The target is an MPN domain-containing protein from bacteria.

Target sequence: MNNLYKKYLIRLRVVRESKSKIGQTNSPEAVVECVKKEMRNLDREYLVVVHLDNKNNVIGIEEVAKGTLNAAPICSREVFKSAVLCNAQSIILFHNHPSGDAQPSNDDVRSTKILKQAGEIMGIELMDHIIVGSDGMYLSLKGKGLI

Starting nanobody, numbered sequentially along the chain: QVQLQESGGGLVQAGGSLRLSCAASGNTIRNLVVGWYRQAPGKERELVASIGSSGKTNYADSVKGRFTISRDNAKNTVYLQMNSLKPEDTAVYYCAAVLFWELGENENDPSYWKYWGQGTQVTVSS

Here is the predicted structure of the unmutated complex.
Amino acid sequence: MNNLYKKYLIRLRVVRESKSKIGQTNSPEAVVECVKKEMRNLDREYLVVVHLDNKNNVIGIEEVAKGTLNAAPICSREVFKSAVLCNAQSIILFHNHPSGDAQPSNDDVRSTKILKQAGEIMGIELMDHIIVGSDGMYLSLKGKGLI
Amino acid sequence: QVQLQESGGGLVQAGGSLRLSCAASGNTIRNLVVGWYRQAPGKERELVASIGSSGKTNYADSVKGRFTISRDNAKNTVYLQMNSLKPEDTAVYYCAAVLFWELGENENDPSYWKYWGQGTQVTVSS
Repeated sequence: MNNLYKKYLIRLRVVRESKSKIGQTNSPEAVVECVKKEMRNLDREYLVVVHLDNKNNVIGIEEVAKGTLNAAPICSREVFKSAVLCNAQSIILFHNHPSGDAQPSNDDVRSTKILKQAGEIMGIELMDHIIVGSDGMYLSLKGKGLI
Repeated sequence: QVQLQESGGGLVQAGGSLRLSCAASGNTIRNLVVGWYRQAPGKERELVASIGSSGKTNYADSVKGRFTISRDNAKNTVYLQMNSLKPEDTAVYYCAAVLFWELGENENDPSYWKYWGQGTQVTVSS
């Protein structure tokens, strides 16, 4: 198989779940619940972006990074490239702390402010950044006034 | 910070109708799940209706067919149309909201809702 084509292929899709206990995923409420559940109790940090249209329909979910997020700043290009290509109006950013503690680091807050500014320039609103901890713990940076 | 302002309460005869309004500020209602609670004297608050950011509605059994929750995104307002009112509907009605990405598990639990209005009195006389 020609892996060169796959290396440059960008895929966008709407995530639609069947009859699972999580239910149907077109509602933004249902998708956010699904993402929070999938990100609990993971063994390392993941960064997930939910892409929304102007009616808050979810048009994509992308795992942008895996591994140690505190080792390198979150790159605005990596966060926004798929959002631009799928014509997202807004995004919600999720990441988990394997420690279970949902408190943001100073780097988390600083990186999120930079991403918010990048989104304003690009016309794609960063609606919030949610940190997911263990056992249903989460923190909204916007809800805490940190962004 | 989301702020909610109720209006439209008052005194009405049994069988009558009222329309409650919940005007939101500080965020667009597109981002909110909004519910109406009521609290009768000596009773606990109960959720009577809710509307999600996608427009999906839920109703308590006691009000199904009589109450309709709706929203107007242009006016940033959620409505509760209450028809065929009964004396048992007499209560203080509260608007409550939460951002759709901050939901808890059980909307019937008052702790699910992050923002609350001050309430509006509805009195149904026989």

All structures here, and all verdicts on whether an edit helps, harms or preserves binding, are computed rather than measured.

## Mutant 1: Phe100→Ala

Q: The binder's Phe100, in CDR3, lies against target Pro28, Glu29, Val32, Asn56, Ile92 and Met127. Is Phe100→Ala predicted to be better, worse or a tie?

A: Worse. The mutant cannot be placed reliably on the target, probably because a methyl group leaves bare much of the largely hydrophobic patch that the ring covered. The starting sequence remains the working design.

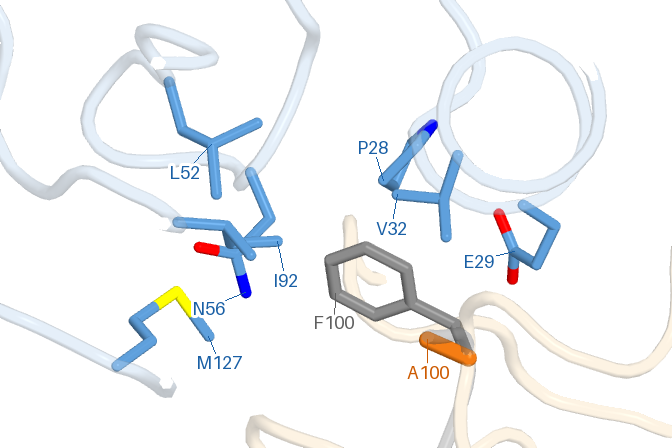
Phe100→Ala, with the old side chain in gray, the new one in orange, and target residues including Pro28, Val32, Ile92 and Met127 in blue. In every panel, a dashed line is a polar contact in that particular model; the description keeps to bonds found in a majority of the models.

## Mutant 2: Leu103→Lys

Q: Leu103, in CDR3, touches target Glu29 and hydrogen-bonds through its backbone to target Lys36. With Leu103→Lys, would the modelled complex be more or less stable?

A: About equally stable. Lys103 keeps both contacts, adding a salt bridge to target Glu33 and a backbone hydrogen bond to target Tyr138. The backbone of binder Trp101 gains a bond to target Lys36, while binder Phe100 loses target Met127. The cost of pulling polar groups out of water may cancel the gains. The edit is not kept.

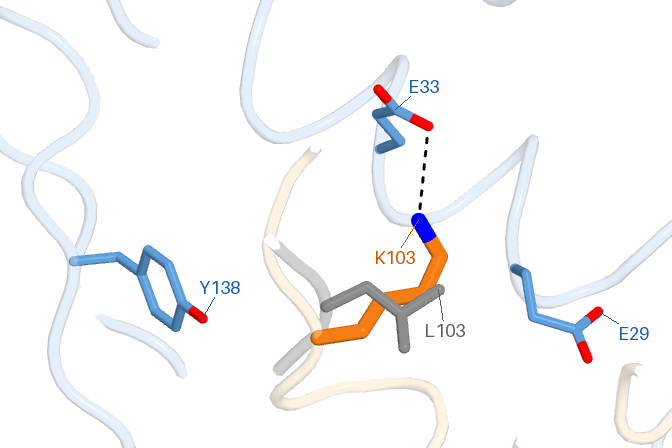
Leu103→Lys beside target Glu29, Glu33 and Tyr138.

## Mutant 3: Ser53→Asn, Ser54→Tyr, Lys114→His

Q: In CDR2, Ser53 hydrogen-bonds to target Glu29 through both side chain and backbone, and Ser54 grazes target Ser27, Pro28 and Glu29. Lys114, in CDR3, has no steady contact. Is a mutant with Ser53→Asn, Ser54→Tyr and Lys114→His predicted to at least match the working design?

A: No, it falls short, and no dependable binding arrangement emerges. Larger CDR2 side chains may crowd target Glu29, but the blame cannot be assigned to one edit. All three are dropped.

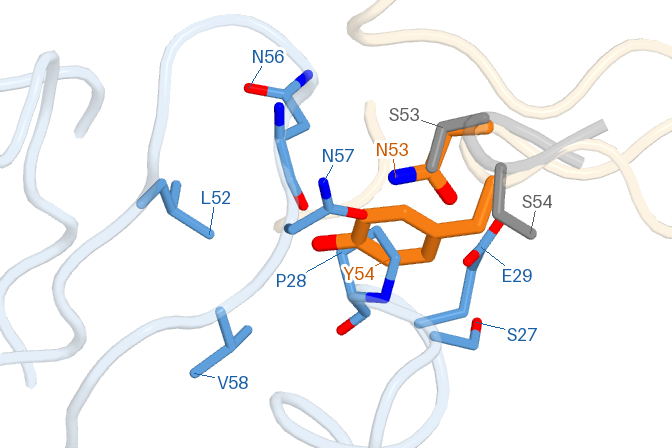
Ser53→Asn and Ser54→Tyr laid onto the working design's pose, near target Ser27, Pro28, Glu29 and Asn56.

## Mutant 4: Leu32→Tyr, Gly52→Arg, Lys114→Ser

Q: Leu32 in CDR1 and Lys114 in CDR3 make no lasting target contact, and Gly52 in CDR2 only brushes target Glu29. What is the predicted effect on binding of combining Leu32→Tyr, Gly52→Arg and Lys114→Ser?

A: Negative. The mutant's position on the target is uncertain, so no contacts explain the result. Added bulk could disturb CDR1 or CDR2, though the edits are not separated here. None is kept.

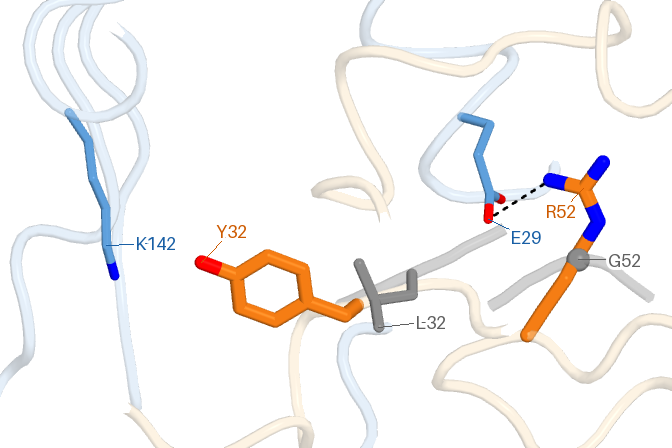
Gly52→Arg and Leu32→Tyr with target Glu29 and Lys142.

## Mutant 5: Ser53→Phe

Q: Binder Ser53 holds target Glu29 with its hydroxyl and its backbone. How does predicted affinity change with Ser53→Phe?

A: It falls, and the complex is no longer well defined. Phenylalanine has no hydroxyl to offer the carboxylate, and its ring is probably too large for this spot. The working design stands.

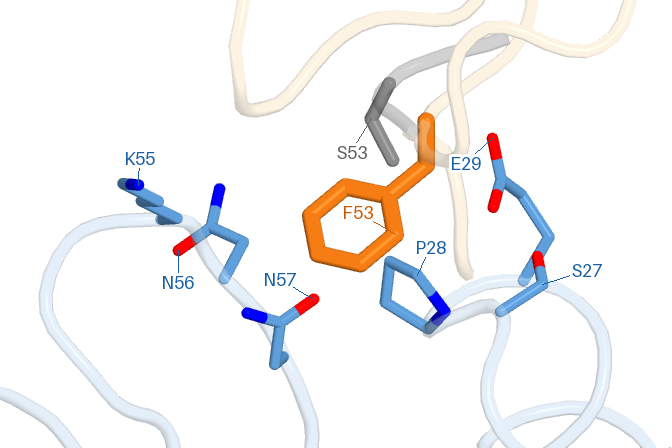
Ser53→Phe laid onto the working design's pose, near target Ser27, Pro28, Glu29 and Asn56.

## Mutant 6: Ser53→Thr

Q: Ser53→Thr replaces the same CDR2 serine, the hydrogen-bonding partner of target Glu29. Which label fits the prediction: better, worse or tie?

A: Better. Thr53 preserves the side-chain and backbone bonds and also rests against Glu29. Elsewhere, binder Val33 loses target Glu29 and binder Phe100 loses target Met127. Threonine likely suits the site because it keeps the hydroxyl, which asparagine and phenylalanine lack, and adds only a methyl group for packing. This mutant becomes the working design.

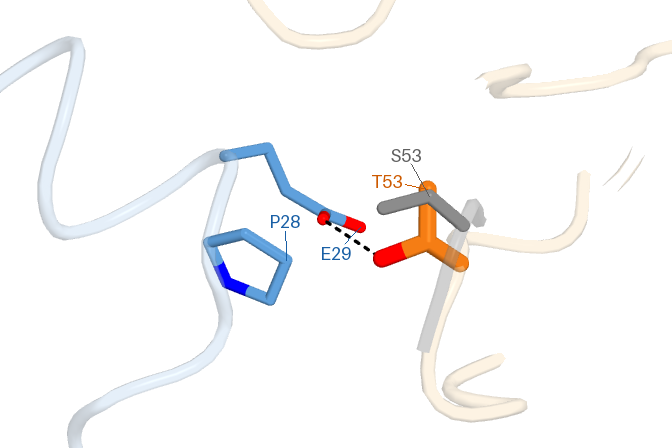
Ser53→Thr next to target Pro28 and Glu29.

## Mutant 7: Gly52→Arg

Q: Binder Gly52, now beside Thr53, makes only glancing contact with target Glu29. If Gly52→Arg goes in alone, is the complex expected to be more or less stable?

A: Much less stable, with no convincing placement of the binder. Although arginine could pair with glutamate, the present arrangement may have no room for a long side chain where glycine sits. The working design is unchanged.

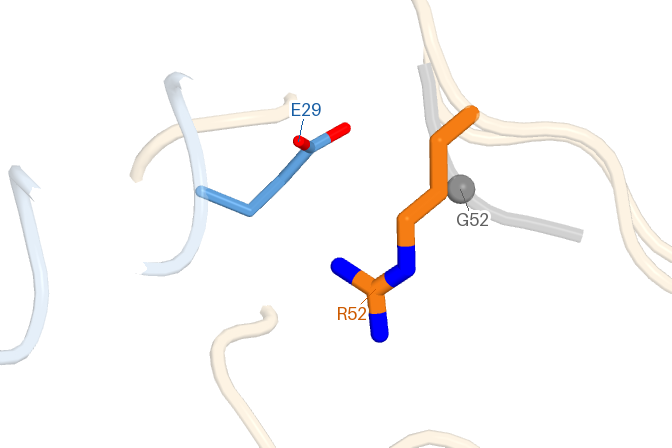
Gly52→Arg with target Glu29.

## Mutant 8: Ser54→Glu

Q: Ser54, in CDR2, now just skims target Ser27. If the bar is predicted binding as good as the working design's, does Ser54→Glu clear it?

A: No, it comes in below. Glu54 packs against target Ser27 and Pro28, and binder Val33 regains target Glu29, so the contacts do not explain the decline. One possibility is that a negative charge near Glu29 costs more than the packing returns. Ser54 stays.

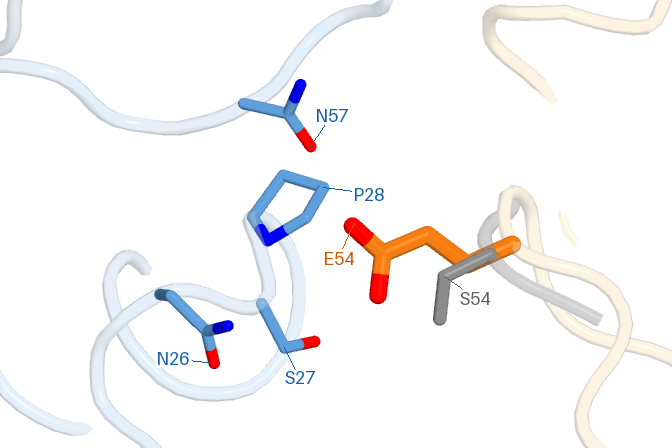
Ser54→Glu among target Asn26, Ser27, Pro28 and Asn57.

## Mutant 9: Phe100→Glu

Q: In the working design, Phe100 covers target Pro28, Glu29, Val32, Asn56 and Ile92. Briefly, what is the computed effect of Phe100→Glu on binding?

A: Strongly negative. No reliable complex is predicted. The edit removes the ring and would set a carboxylate against mostly nonpolar side chains and the like-charged target Glu29, all of which is probably costly. It is discarded.

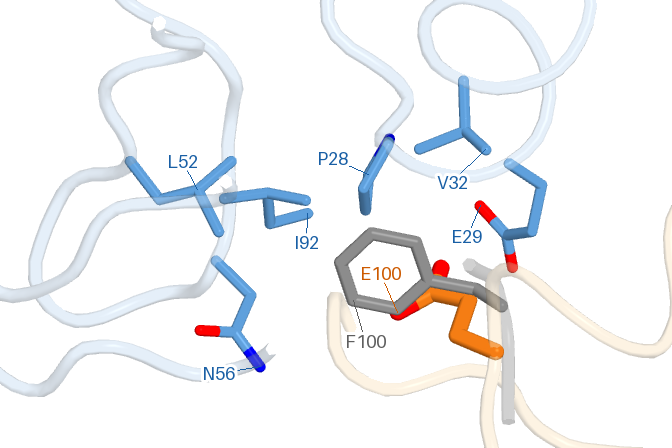
Phe100→Glu facing target Pro28, Glu29, Val32 and Ile92.

## Mutant 10: Arg30→Ala

Q: Arg30, in CDR1, hydrogen-bonds to target Asn56 through its backbone. What happens to predicted affinity with Arg30→Ala?

A: It drops. Ala30 keeps the backbone bond and binder Val33 regains target Glu29, so no lost contact accounts for this. The arginine may contribute through loop shape or longer-range electrostatics, and it stays in the working design.

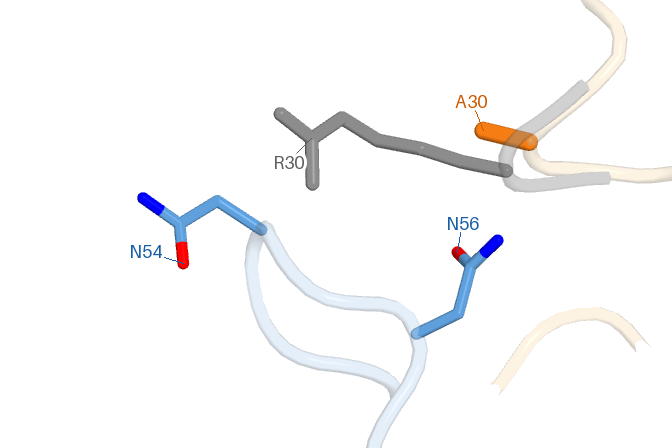
Arg30→Ala near target Asn54 and Asn56.

## Mutant 11: Phe100→Leu

Q: Phe100→Leu puts an aliphatic side chain where the binder's ring meets the patch around target Pro28, Val32 and Ile92. Is the predicted result better, worse or a tie?

A: Far worse. The binder finds no well-defined position, which suggests that hydrophobicity alone is insufficient. Leucine is smaller and lacks the ring's broad, flat face. Phe100 is retained.

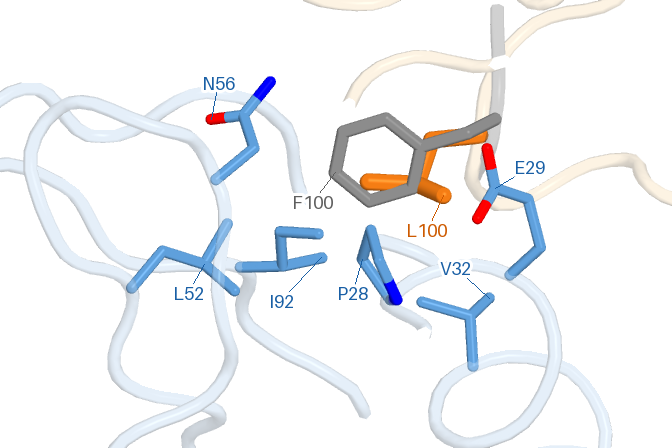
Phe100→Leu with target Pro28, Val32, Leu52 and Ile92.

## Mutant 12: Phe100→Ile

Q: Phe100→Ile presents a β-branched side chain to that same patch of target Pro28, Val32 and Ile92. Would the modelled complex gain or lose stability?

A: It loses a great deal, and its geometry is again uncertain. Alanine, glutamate, leucine and isoleucine all do worse than phenylalanine, pointing to a need for its size and aromatic shape. The edit is dropped.

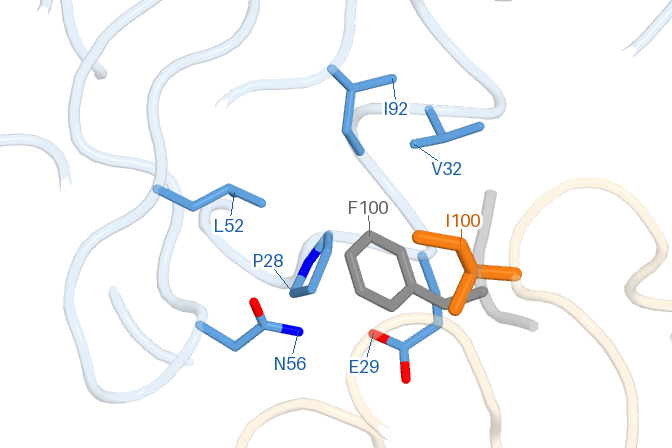
Phe100→Ile with target Pro28, Val32, Asn56 and Ile92.

## Mutant 13: Asn31→Leu

Q: Asn31, in CDR1, hydrogen-bonds to target Asn56. Is Asn31→Leu expected to bind at least as well as the working design?

A: No, it falls far short, with no trustworthy bound structure. Leucine is close to asparagine in size but its side chain cannot form hydrogen bonds, so the polar amide probably matters beside this asparagine-rich target loop. Asn31 stays.

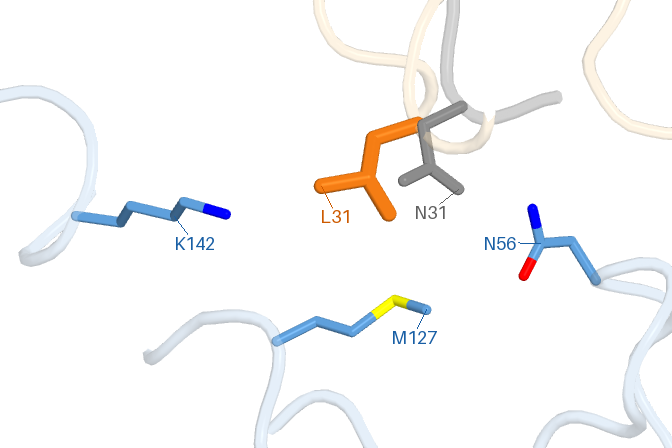
Asn31→Leu with target Asn56, Met127 and Lys142.

## Mutant 14: Gly52→Arg, Glu102→Gly, Tyr112→Glu

Q: Gly52, in CDR2, lightly touches target Glu29. In CDR3, Glu102 packs against and hydrogen-bonds to target Ser140, bonds through its backbone to target Tyr138, and sits near the like charge of target Asp128. Tyr112, also in CDR3, has no steady contact. What is the predicted effect on binding of Gly52→Arg, Glu102→Gly and Tyr112→Glu together?

A: Strongly positive. The binder shifts on the target, and Arg52 lies against target Glu29 and forms a salt bridge with it. Gly102 only grazes target Lys36 and Ser140, while Glu112 makes no lasting contact.

In CDR1, Arg30 and Asn31 lose their earlier bonds to target Asn56. Asn31 instead touches target Pro28 and bonds to the backbone of target Lys55, a residue that binder Asn27 now also meets. Binder Phe100 loses target Glu29.

Gly52→Arg alone is far worse, so its value appears to depend on the accompanying edits. Removing Glu102 may relieve repulsion from target Asp128 and loosen CDR3, allowing a pose that accommodates arginine, but no single edit can be credited. All three enter the working design.

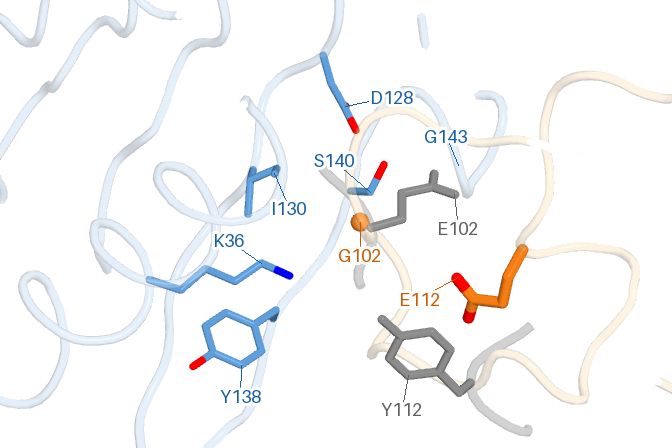
Glu102→Gly and Tyr112→Glu with target Lys36, Asp128, Tyr138 and Ser140.

## Mutant 15: Leu103→His

Q: In the shifted pose, Leu103 of CDR3 rests on target Gly143. How does predicted affinity respond to Leu103→His?

A: It rises. His103 packs against target Leu139, Ser140 and Lys144 and hydrogen-bonds to the backbone of Ser140, while its own backbone bonds to target Lys36. The imidazole ring probably suits this partly polar surface because it can both pack and hydrogen-bond. The earlier tie with lysine comes from a different pose, so it is not directly comparable. The edit is kept.

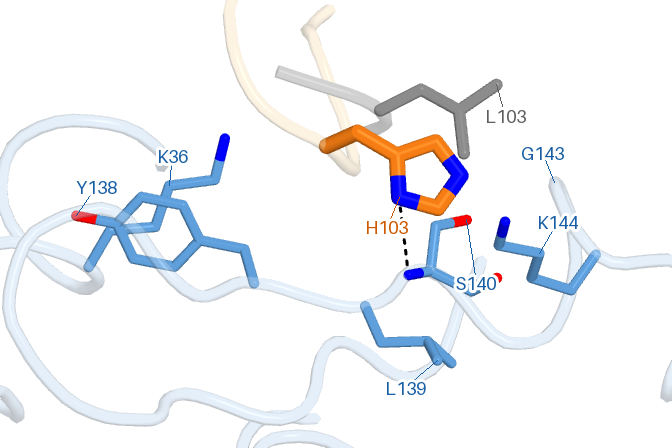
Leu103→His among target Lys36, Leu139, Ser140, Gly143 and Lys144.

## What the predictions favor

The best design overall is mutant 15, which carries Gly52→Arg, Ser53→Thr, Glu102→Gly, Leu103→His and Tyr112→Glu. Its interface is modelled with confidence, and it is predicted to bind far better than the starting nanobody.

Final sequence: QVQLQESGGGLVQAGGSLRLSCAASGNTIRNLVVGWYRQAPGKERELVASIRTSGKTNYADSVKGRFTISRDNAKNTVYLQMNSLKPEDTAVYYCAAVLFWGHGENENDPSEWKYWGQGTQVTVSS

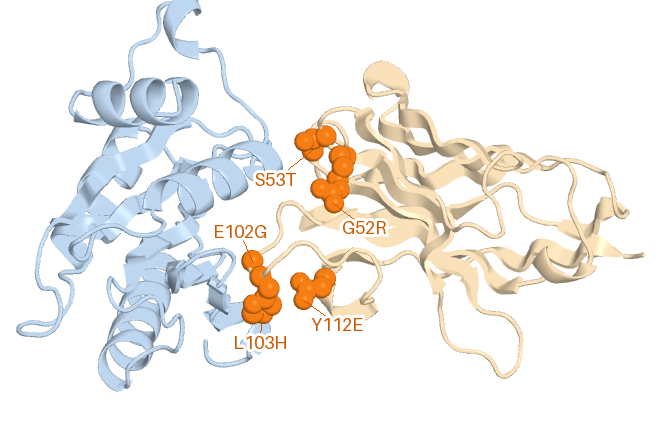
The whole final complex, with the target in pale blue, the binder in pale orange and the side chains that differ from the start as orange spheres.

The predictions favor a large aromatic side chain at binder position 100, where phenylalanine ends up covering target Pro28, Val32, Ile92, Met127, Asp128 and Ile130. Binder Leu99 extends that packing, although no mutant tests it.

Around this core they favor well-matched polar groups. Target Glu29 is best served by a small hydroxyl-bearing residue at binder position 53, preferably threonine, and by arginine at 52, which is favored only alongside Gly102 and Glu112. The target loop from Lys55 to Asn57 pairs with the amide of binder Asn31, and the strand around target Ser140 with a histidine at binder position 103.

On the binder, the predictions argue against small, aliphatic or acidic replacements for Phe100, a bulky ring at 53, glutamate at 54, leucine at 31 and trimming Arg30 to alanine. They also caution against judging an edit by added contacts alone, since these can accompany a tie or a decline.